Client: The target is a bacterial RNA polymerase sigma factor of the sigma-70 family, a class of proteins that direct the polymerase to promoters.

Target sequence: MIHDDESDDSLMEKAAAGNTAAFDRIVRRHQHRLQRFATRMLGGDSARGADVAVGAFLRLWESRGTFRSCGQLGAWLLKSAYRQCLDLLGERIHEPLDADFGTPGESLDARVEKTALAQAVRDAVMELPQSHRAVLVLSVYEGMSYDAIAAALEIPAGTVASRKNHAISILRGRLAAWNDDLLELRQ

Starting minibinder: SSLGEFLISVKQSKEIDPMTDTPEEIREKLIKIWKKVEGSEEELDEALFLGFAVIRRKRRELLKALQ

Structure prediction before any mutation:
Amino acid sequence: MIHDDESDDSLMEKAAAGNTAAFDRIVRRHQHRLQRFATRMLGGDSARGADVAVGAFLRLWESRGTFRSCGQLGAWLLKSAYRQCLDLLGERIHEPLDADFGTPGESLDARVEKTALAQAVRDAVMELPQSHRAVLVLSVYEGMSYDAIAAALEIPAGTVASRKNHAISILRGRLAAWNDDLLELRQ
Amino acid sequence: SSLGEFLISVKQSKEIDPMTDTPEEIREKLIKIWKKVEGSEEELDEALFLGFAVIRRKRRELLKALQ
């Protein structure tokens, strides 16, 4: 067996002992999904998406001595990211200095397509209720199973299905002006 | 594989001032930390992007503590 088979639980035991190489593997395994999820929750704001992702990992590191995932580290990280997204979305932040506080370097995942259709979809997703938005992003964009989403968001699997269907219904109404374009993509 | 150690080191750094250092000063200090953890040049841009995220979080925490 190669070390690609090492479980999240095994890596966390090593990280709890101070092994930063094990922590590195956890970060590399999970960070891009966390960044993509948080960025979409936040309307395409990749800088704030990165803030959320690193926050989840640093919280994991600081809690390493008492952490117990039992095979649910991915769900735990997504739950941490989700809660941080909700905090950011609920805050009224006036940060003109932070608008220019980004790195000039580009994240590999930071580039967002800028077509008129893509912008309309992004805006419509941002108008969803936050719980519906999370279900939509994890199911449609991240391709997660309903059971995995239920674990991450701590809701029943049936609720995942109903919220996804409701989110899609809302999006259809919001994107009605784009119906011909959307129908062509489905064909 | 130095990215996790880098993030920990940036969080713990006393040499980066989240409130007063300019973005260019922060970038230079982040590069020094990345070199200390033997990070690859191929990953430098990603590391800097995430390192700034750590600094922005520290800045936000300090601003909240002042309010």

What is the site like?

Consultant: It is mostly helical, with nonpolar target residues such as F23, V27, V54 and L58 alongside polar ones such as D24, R28, Q31 and D51. The binder meets it mainly with helices 1 and 3. All the structures and binding outcomes we discuss come from computation, not measurement.

Client: Binder R57, in helix 3, lies against target D51 and G55, hydrogen bonding to the D51 backbone and to Q84. How would a design with R57I fare against the start?

Consultant: Likely better, so it becomes the running best. Isoleucine gives up the hydrogen bonds and rests on target D51 and V54. A few contacts elsewhere fade, but a compact nonpolar side chain seems to suit this spot.

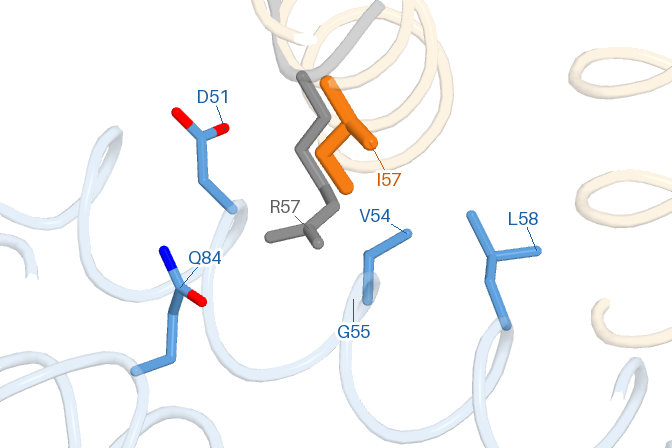
R57I beside target D51, V54, G55 and Q84, with the old side chain gray, the new one orange and target residues blue. These views use one predicted model apiece and draw its polar contacts as dashes; some don't hold up in repeat predictions, and the text doesn't count them.

Client: In helix 3, binder V54 now contacts target L58, while binder L66 has no lasting contact. Is V54A with L66M harmful or helpful?

Consultant: Predicted to be helpful, and both are carried forward. Alanine only grazes target V54, M66 stays off the target, and binder L7 regains a lost contact with target V54. The smaller residue may let the helices settle, though the paired mutations share the credit.

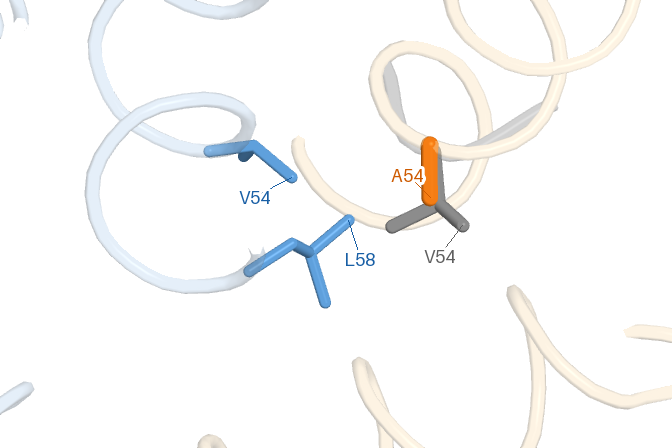
V54A with target V54 and L58.

Client: Binder R60, in helix 3, forms a salt bridge with target D51. Is R60M an upgrade or a downgrade?

Consultant: A sideways move in the predictions, so R60 stays. Methionine meets target L97, and binder K64 loses its salt bridge to target E91. New nonpolar contact may offset the lost charge pairs.

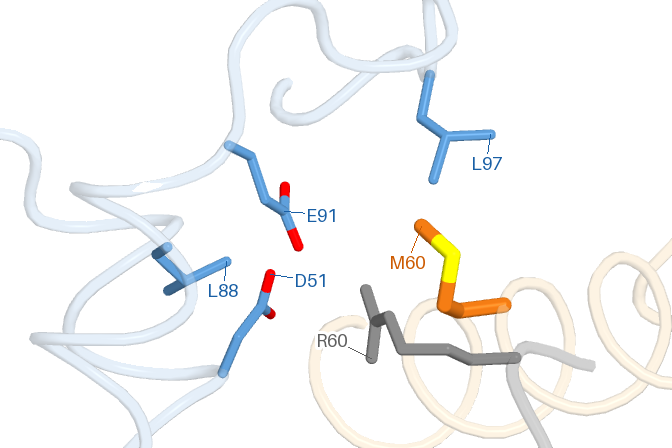
R60M with target D51, L88, E91 and L97.

Client: Binder K11, in helix 1, leans on target L58, and binder E43, in helix 3, pairs with target R28. How would K11L with E43V compare with the running best?

Consultant: Likely worse. Leucine touches target L58 and E62, but valine makes no stable contact, and the K64 salt bridge also goes. Losing charge pairs could explain it, though neither mutation is isolated.

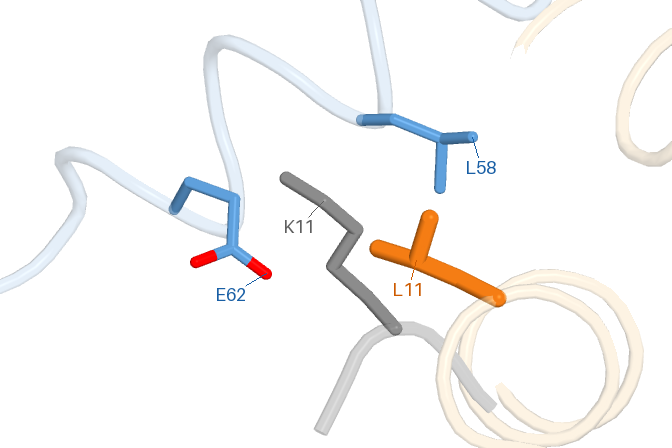
K11L with target L58 and E62.

Client: Binder L7, in helix 1, sits against target V54. Does L7M harm or help the complex?

Consultant: It is predicted to do great harm. Methionine keeps target V54 and adds V27, so the contacts alone don't explain it. Perhaps leucine's branched shape fits better than a longer, flexible chain.

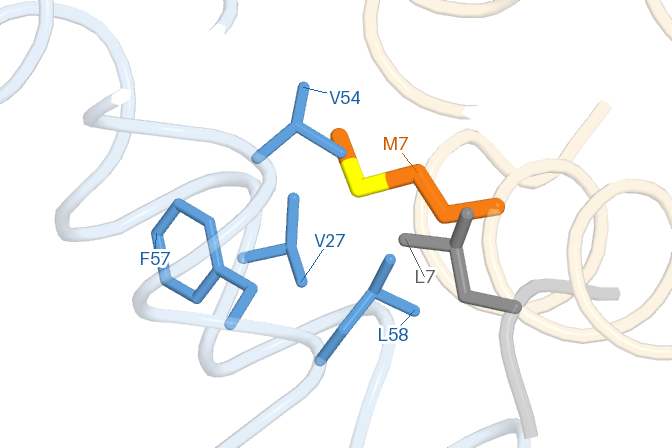
L7M with target V27, V54, F57 and L58.

Client: In helix 3, binder E46 hydrogen bonds to target Q31, and binder A53 nestles against target A50, D51 and V54. Is E46K with A53F an upgrade or a downgrade?

Consultant: A large predicted downgrade, with no reliable placement of the binder. A ring probably cannot fit where alanine sits so close, but the charge reversal could also be responsible.

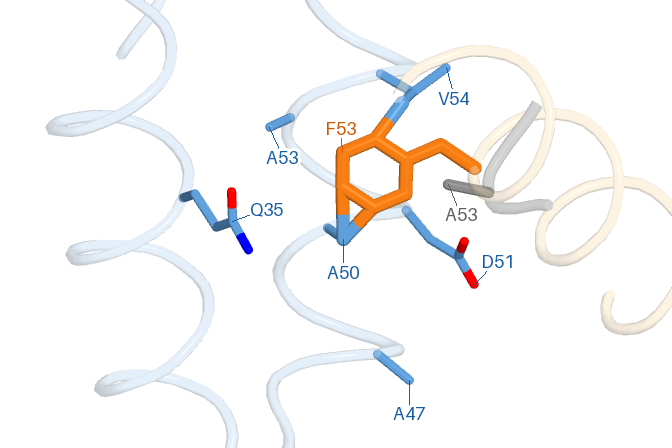
A53F with target Q35, A47, A50, D51 and V54.

Client: Suppose binder A53, in that same spot, and binder I57, which rests on target V54, change together. How would A53I with I57Y fare?

Consultant: Likely far worse, and again the binding arrangement is uncertain. Both mutations add bulk a turn apart on one helical face, which suggests crowding without showing which matters more.

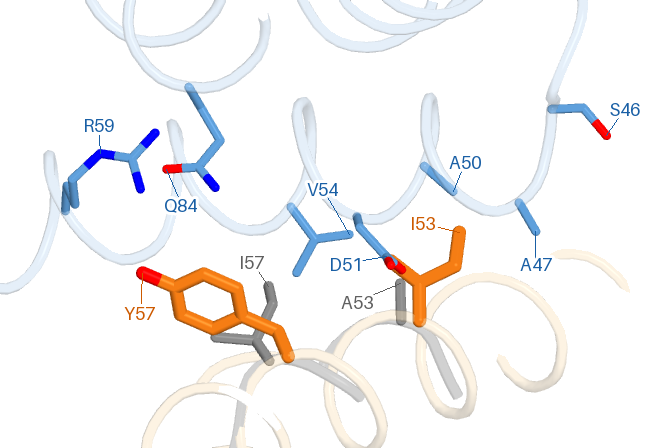
I57Y and A53I laid onto the earlier design's pose, with target A47, A50, D51, V54, R59 and Q84.

Client: What about I57L alone, at that contact with target V54? Is it harmful or helpful?

Consultant: Neither; it is modelled as roughly neutral, and I57 stays. Leucine lies against target D51 and V54. Nonpolar character at this size appears to matter more than where the chain branches.

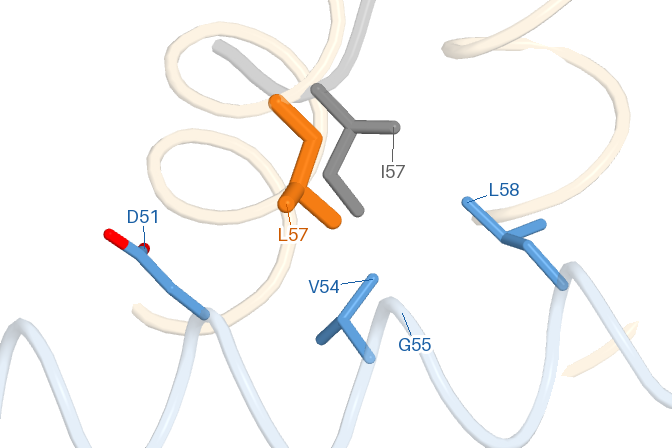
I57L with target D51, V54, G55 and L58.

Client: Binder E46 has its hydrogen bond to target Q31, and binder L50, a turn along helix 3, contacts target V54. Is E46L with L50T an upgrade or a downgrade?

Consultant: A steep downgrade, as computed. L46 merely brushes target Q31 and L108, while T50 still reaches target V54. Binder R56 also loses its hydrogen bond to the target A47 backbone. Either the missing hydrogen bonds or the smaller, more polar residue at 50 could account for it.

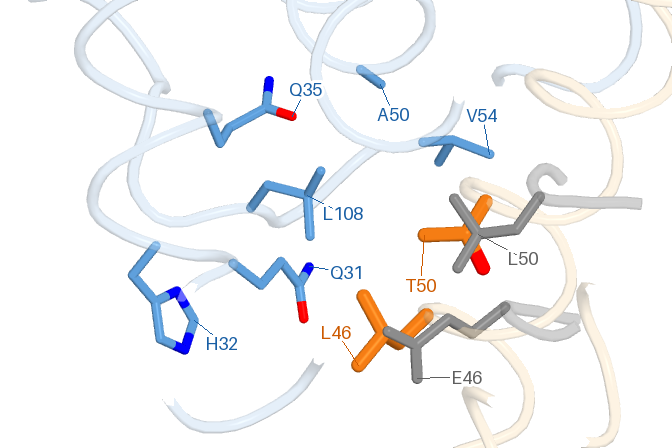
L50T and E46L with target Q31, H32, Q35, A50, V54 and L108.

Client: Binder R56, in helix 3, has that backbone hydrogen bond to target A47 and lies along target D51, forming a salt bridge. How would the binder do with R56K?

Consultant: Likely far worse, with no dependable pose emerging. Lysine keeps the charge, so the inference is that arginine's reach and broad guanidinium group are needed to engage both partners at once.

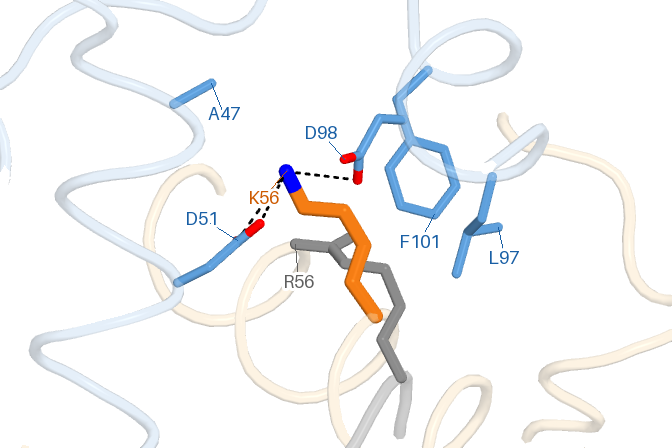
R56K with target A47, D51, L97, D98 and F101.

Client: Binder E43 pairs with target R28, and binder L50 sits on target V54. Is E43W with L50Q harmful or helpful?

Consultant: Harmful, by prediction. Tryptophan finds no lasting partner. Glutamine keeps target V54 and hydrogen bonds to target Q35, but that apparently cannot make up for removing the salt bridge, the leucine, or both.

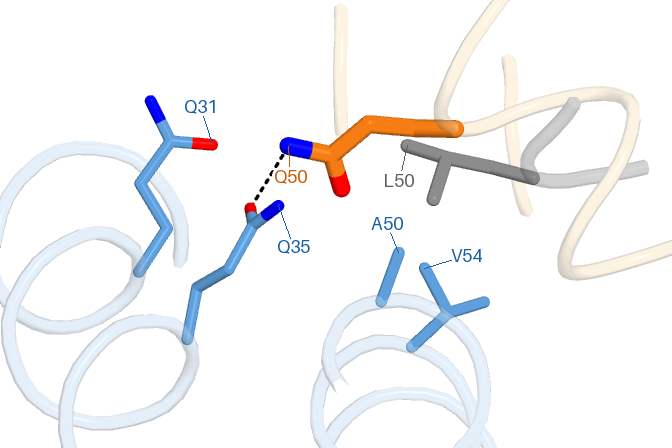
L50Q with target Q31, Q35, A50 and V54.

Client: Back in helix 1, binder L7 contacts target V54. Is L7W an upgrade or a downgrade?

Consultant: A large expected downgrade, and the binder cannot be placed with confidence. Taken with methionine, this suggests a space that suits leucine's shape and tolerates neither extra length nor extra bulk.

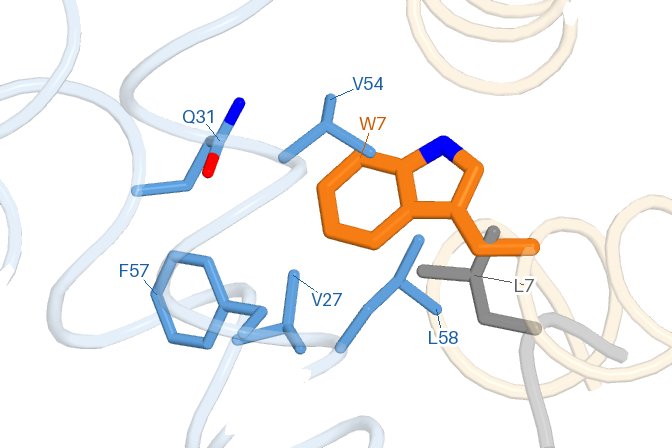
L7W with target V27, Q31, V54, F57 and L58.

Client: Were binder I57, resting on target V54, to become aspartate, how would I57D fare?

Consultant: Likely far worse. Aspartate only skims target G55, L58 and R59. Binder R60 and K64 pick up target L88 and D87, but binder R56 loses its backbone hydrogen bond. A negative charge near target D51, replacing nonpolar contact, plausibly shifts the helix.

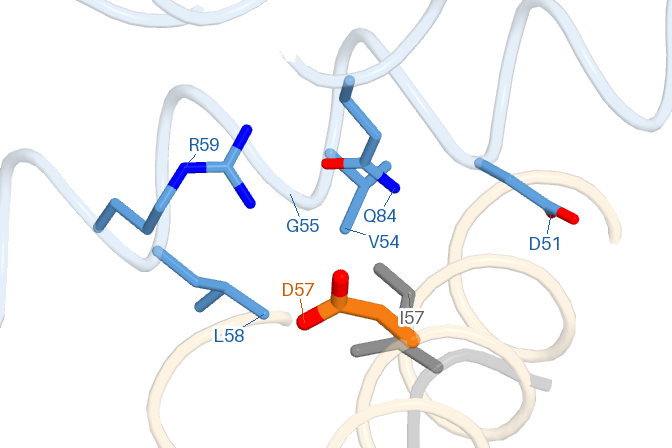
I57D with target D51, V54, G55, L58, R59 and Q84.

Client: Binder A54, in helix 3, makes only faint contact with target V54. Does A54I harm or help?

Consultant: It is predicted to harm. Isoleucine reaches target V54 and L58, but binder L7 moves from target V54 to V27, and the K64 salt bridge disappears. That L7 contact was also absent just before V54A, so a branched residue here may compete with L7 for room.

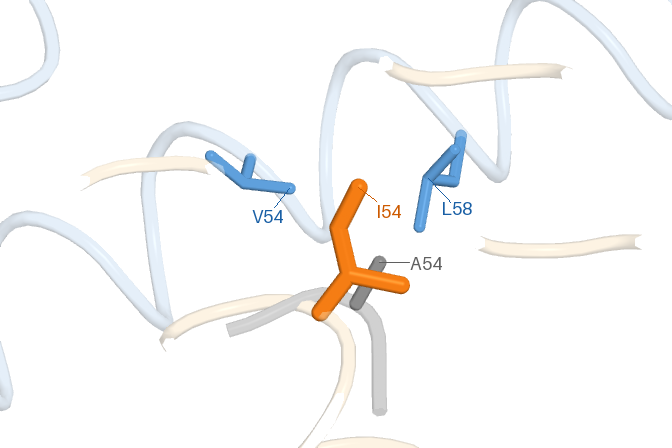
A54I with target V54 and L58.

Client: Binder S1, in the loop before helix 1, lightly touches target R28. Is S1G an upgrade or a downgrade?

Consultant: A predicted upgrade, and the new running best. Glycine just brushes target A21 and D24, while binder F52 gains contact with target F101. A more flexible end might help helix 1 seat, but such light contacts offer no firm explanation.

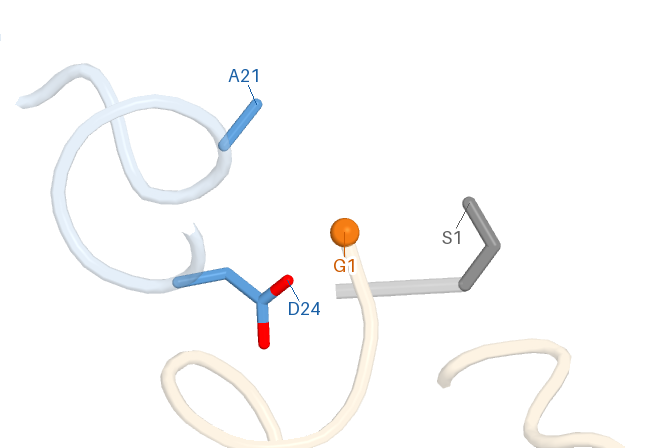
S1G with target A21 and D24.

Client: Binder E38 sits in a loop with no regular target contact. How would E38G compare with the running best?

Consultant: Likely on par, so E38 stays. Glycine is also clear of the target. Binder F52 and K64 lose their contacts with target F101 and E91, which suggests those are not essential.

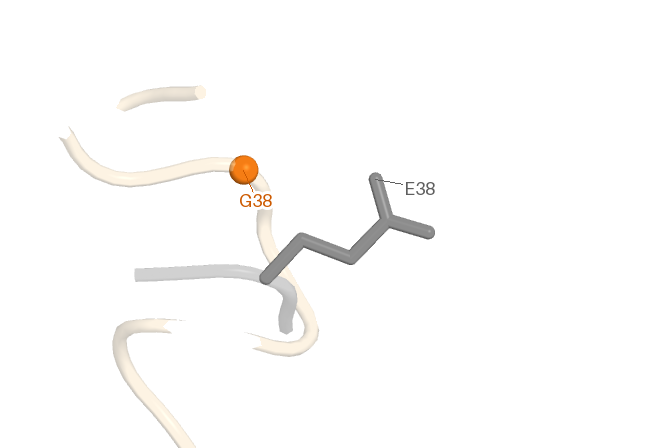
E38G, with no target residue close enough to draw.

Client: Binder L48, in helix 3, grazes target T103. Is L48F harmful or helpful?

Consultant: Modelled as harmful. Phenylalanine meets target P104, but binder L3 loses target V27. The ring may tilt the binder, gaining contact at the edge at the expense of helix 1.

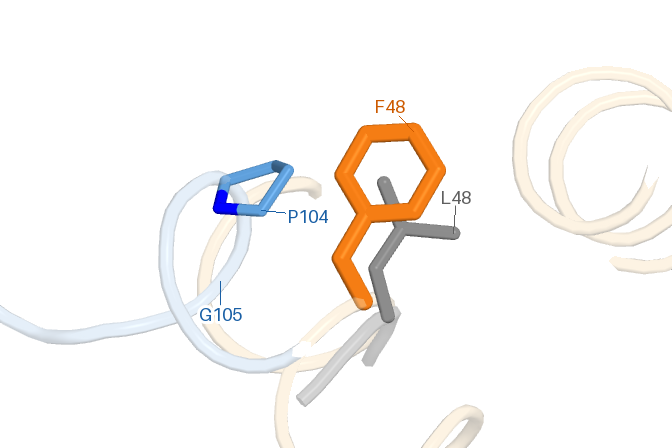
L48F with target P104 and G105.

Client: Which design comes out best overall?

Consultant: The one carrying S1G, V54A, R57I and L66M. It is predicted to bind far better than the start, with a confidently modelled interface.

Final sequence: GSLGEFLISVKQSKEIDPMTDTPEEIREKLIKIWKKVEGSEEELDEALFLGFAAIRIKRRELLKAMQ

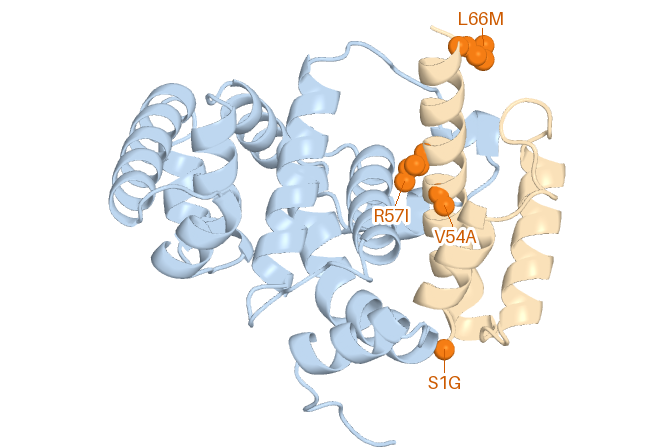
The whole final complex, with the target pale blue, the binder pale orange and side chains that differ from the start as orange spheres.

Client: What does this target want from a binder?

Consultant: The predictions favor a close nonpolar fit around target V54: leucine at binder position 7, isoleucine or leucine at 57, and alanine at 54. They also favor keeping binder L50 and A53, though these change only in paired mutations. Binder L3 and I8 extend that surface to target V27, F23 and W61, and binder F49 covers target S46, A47 and A50, although these positions are never varied.

Among polar contacts, the predictions favor arginine at binder position 56, engaging target D51 and the A47 backbone. Binder E43 and E46 look worth keeping, again on paired evidence. Glycine is favored at binder position 1, while 38 and 60 accept the replacements tried.

What they disfavor is a longer or bulkier side chain at binder position 7, added bulk at 48, 54 and probably 53, charge at 57, and lysine at 56. At this site, extra contacts do not reliably mean better predicted binding.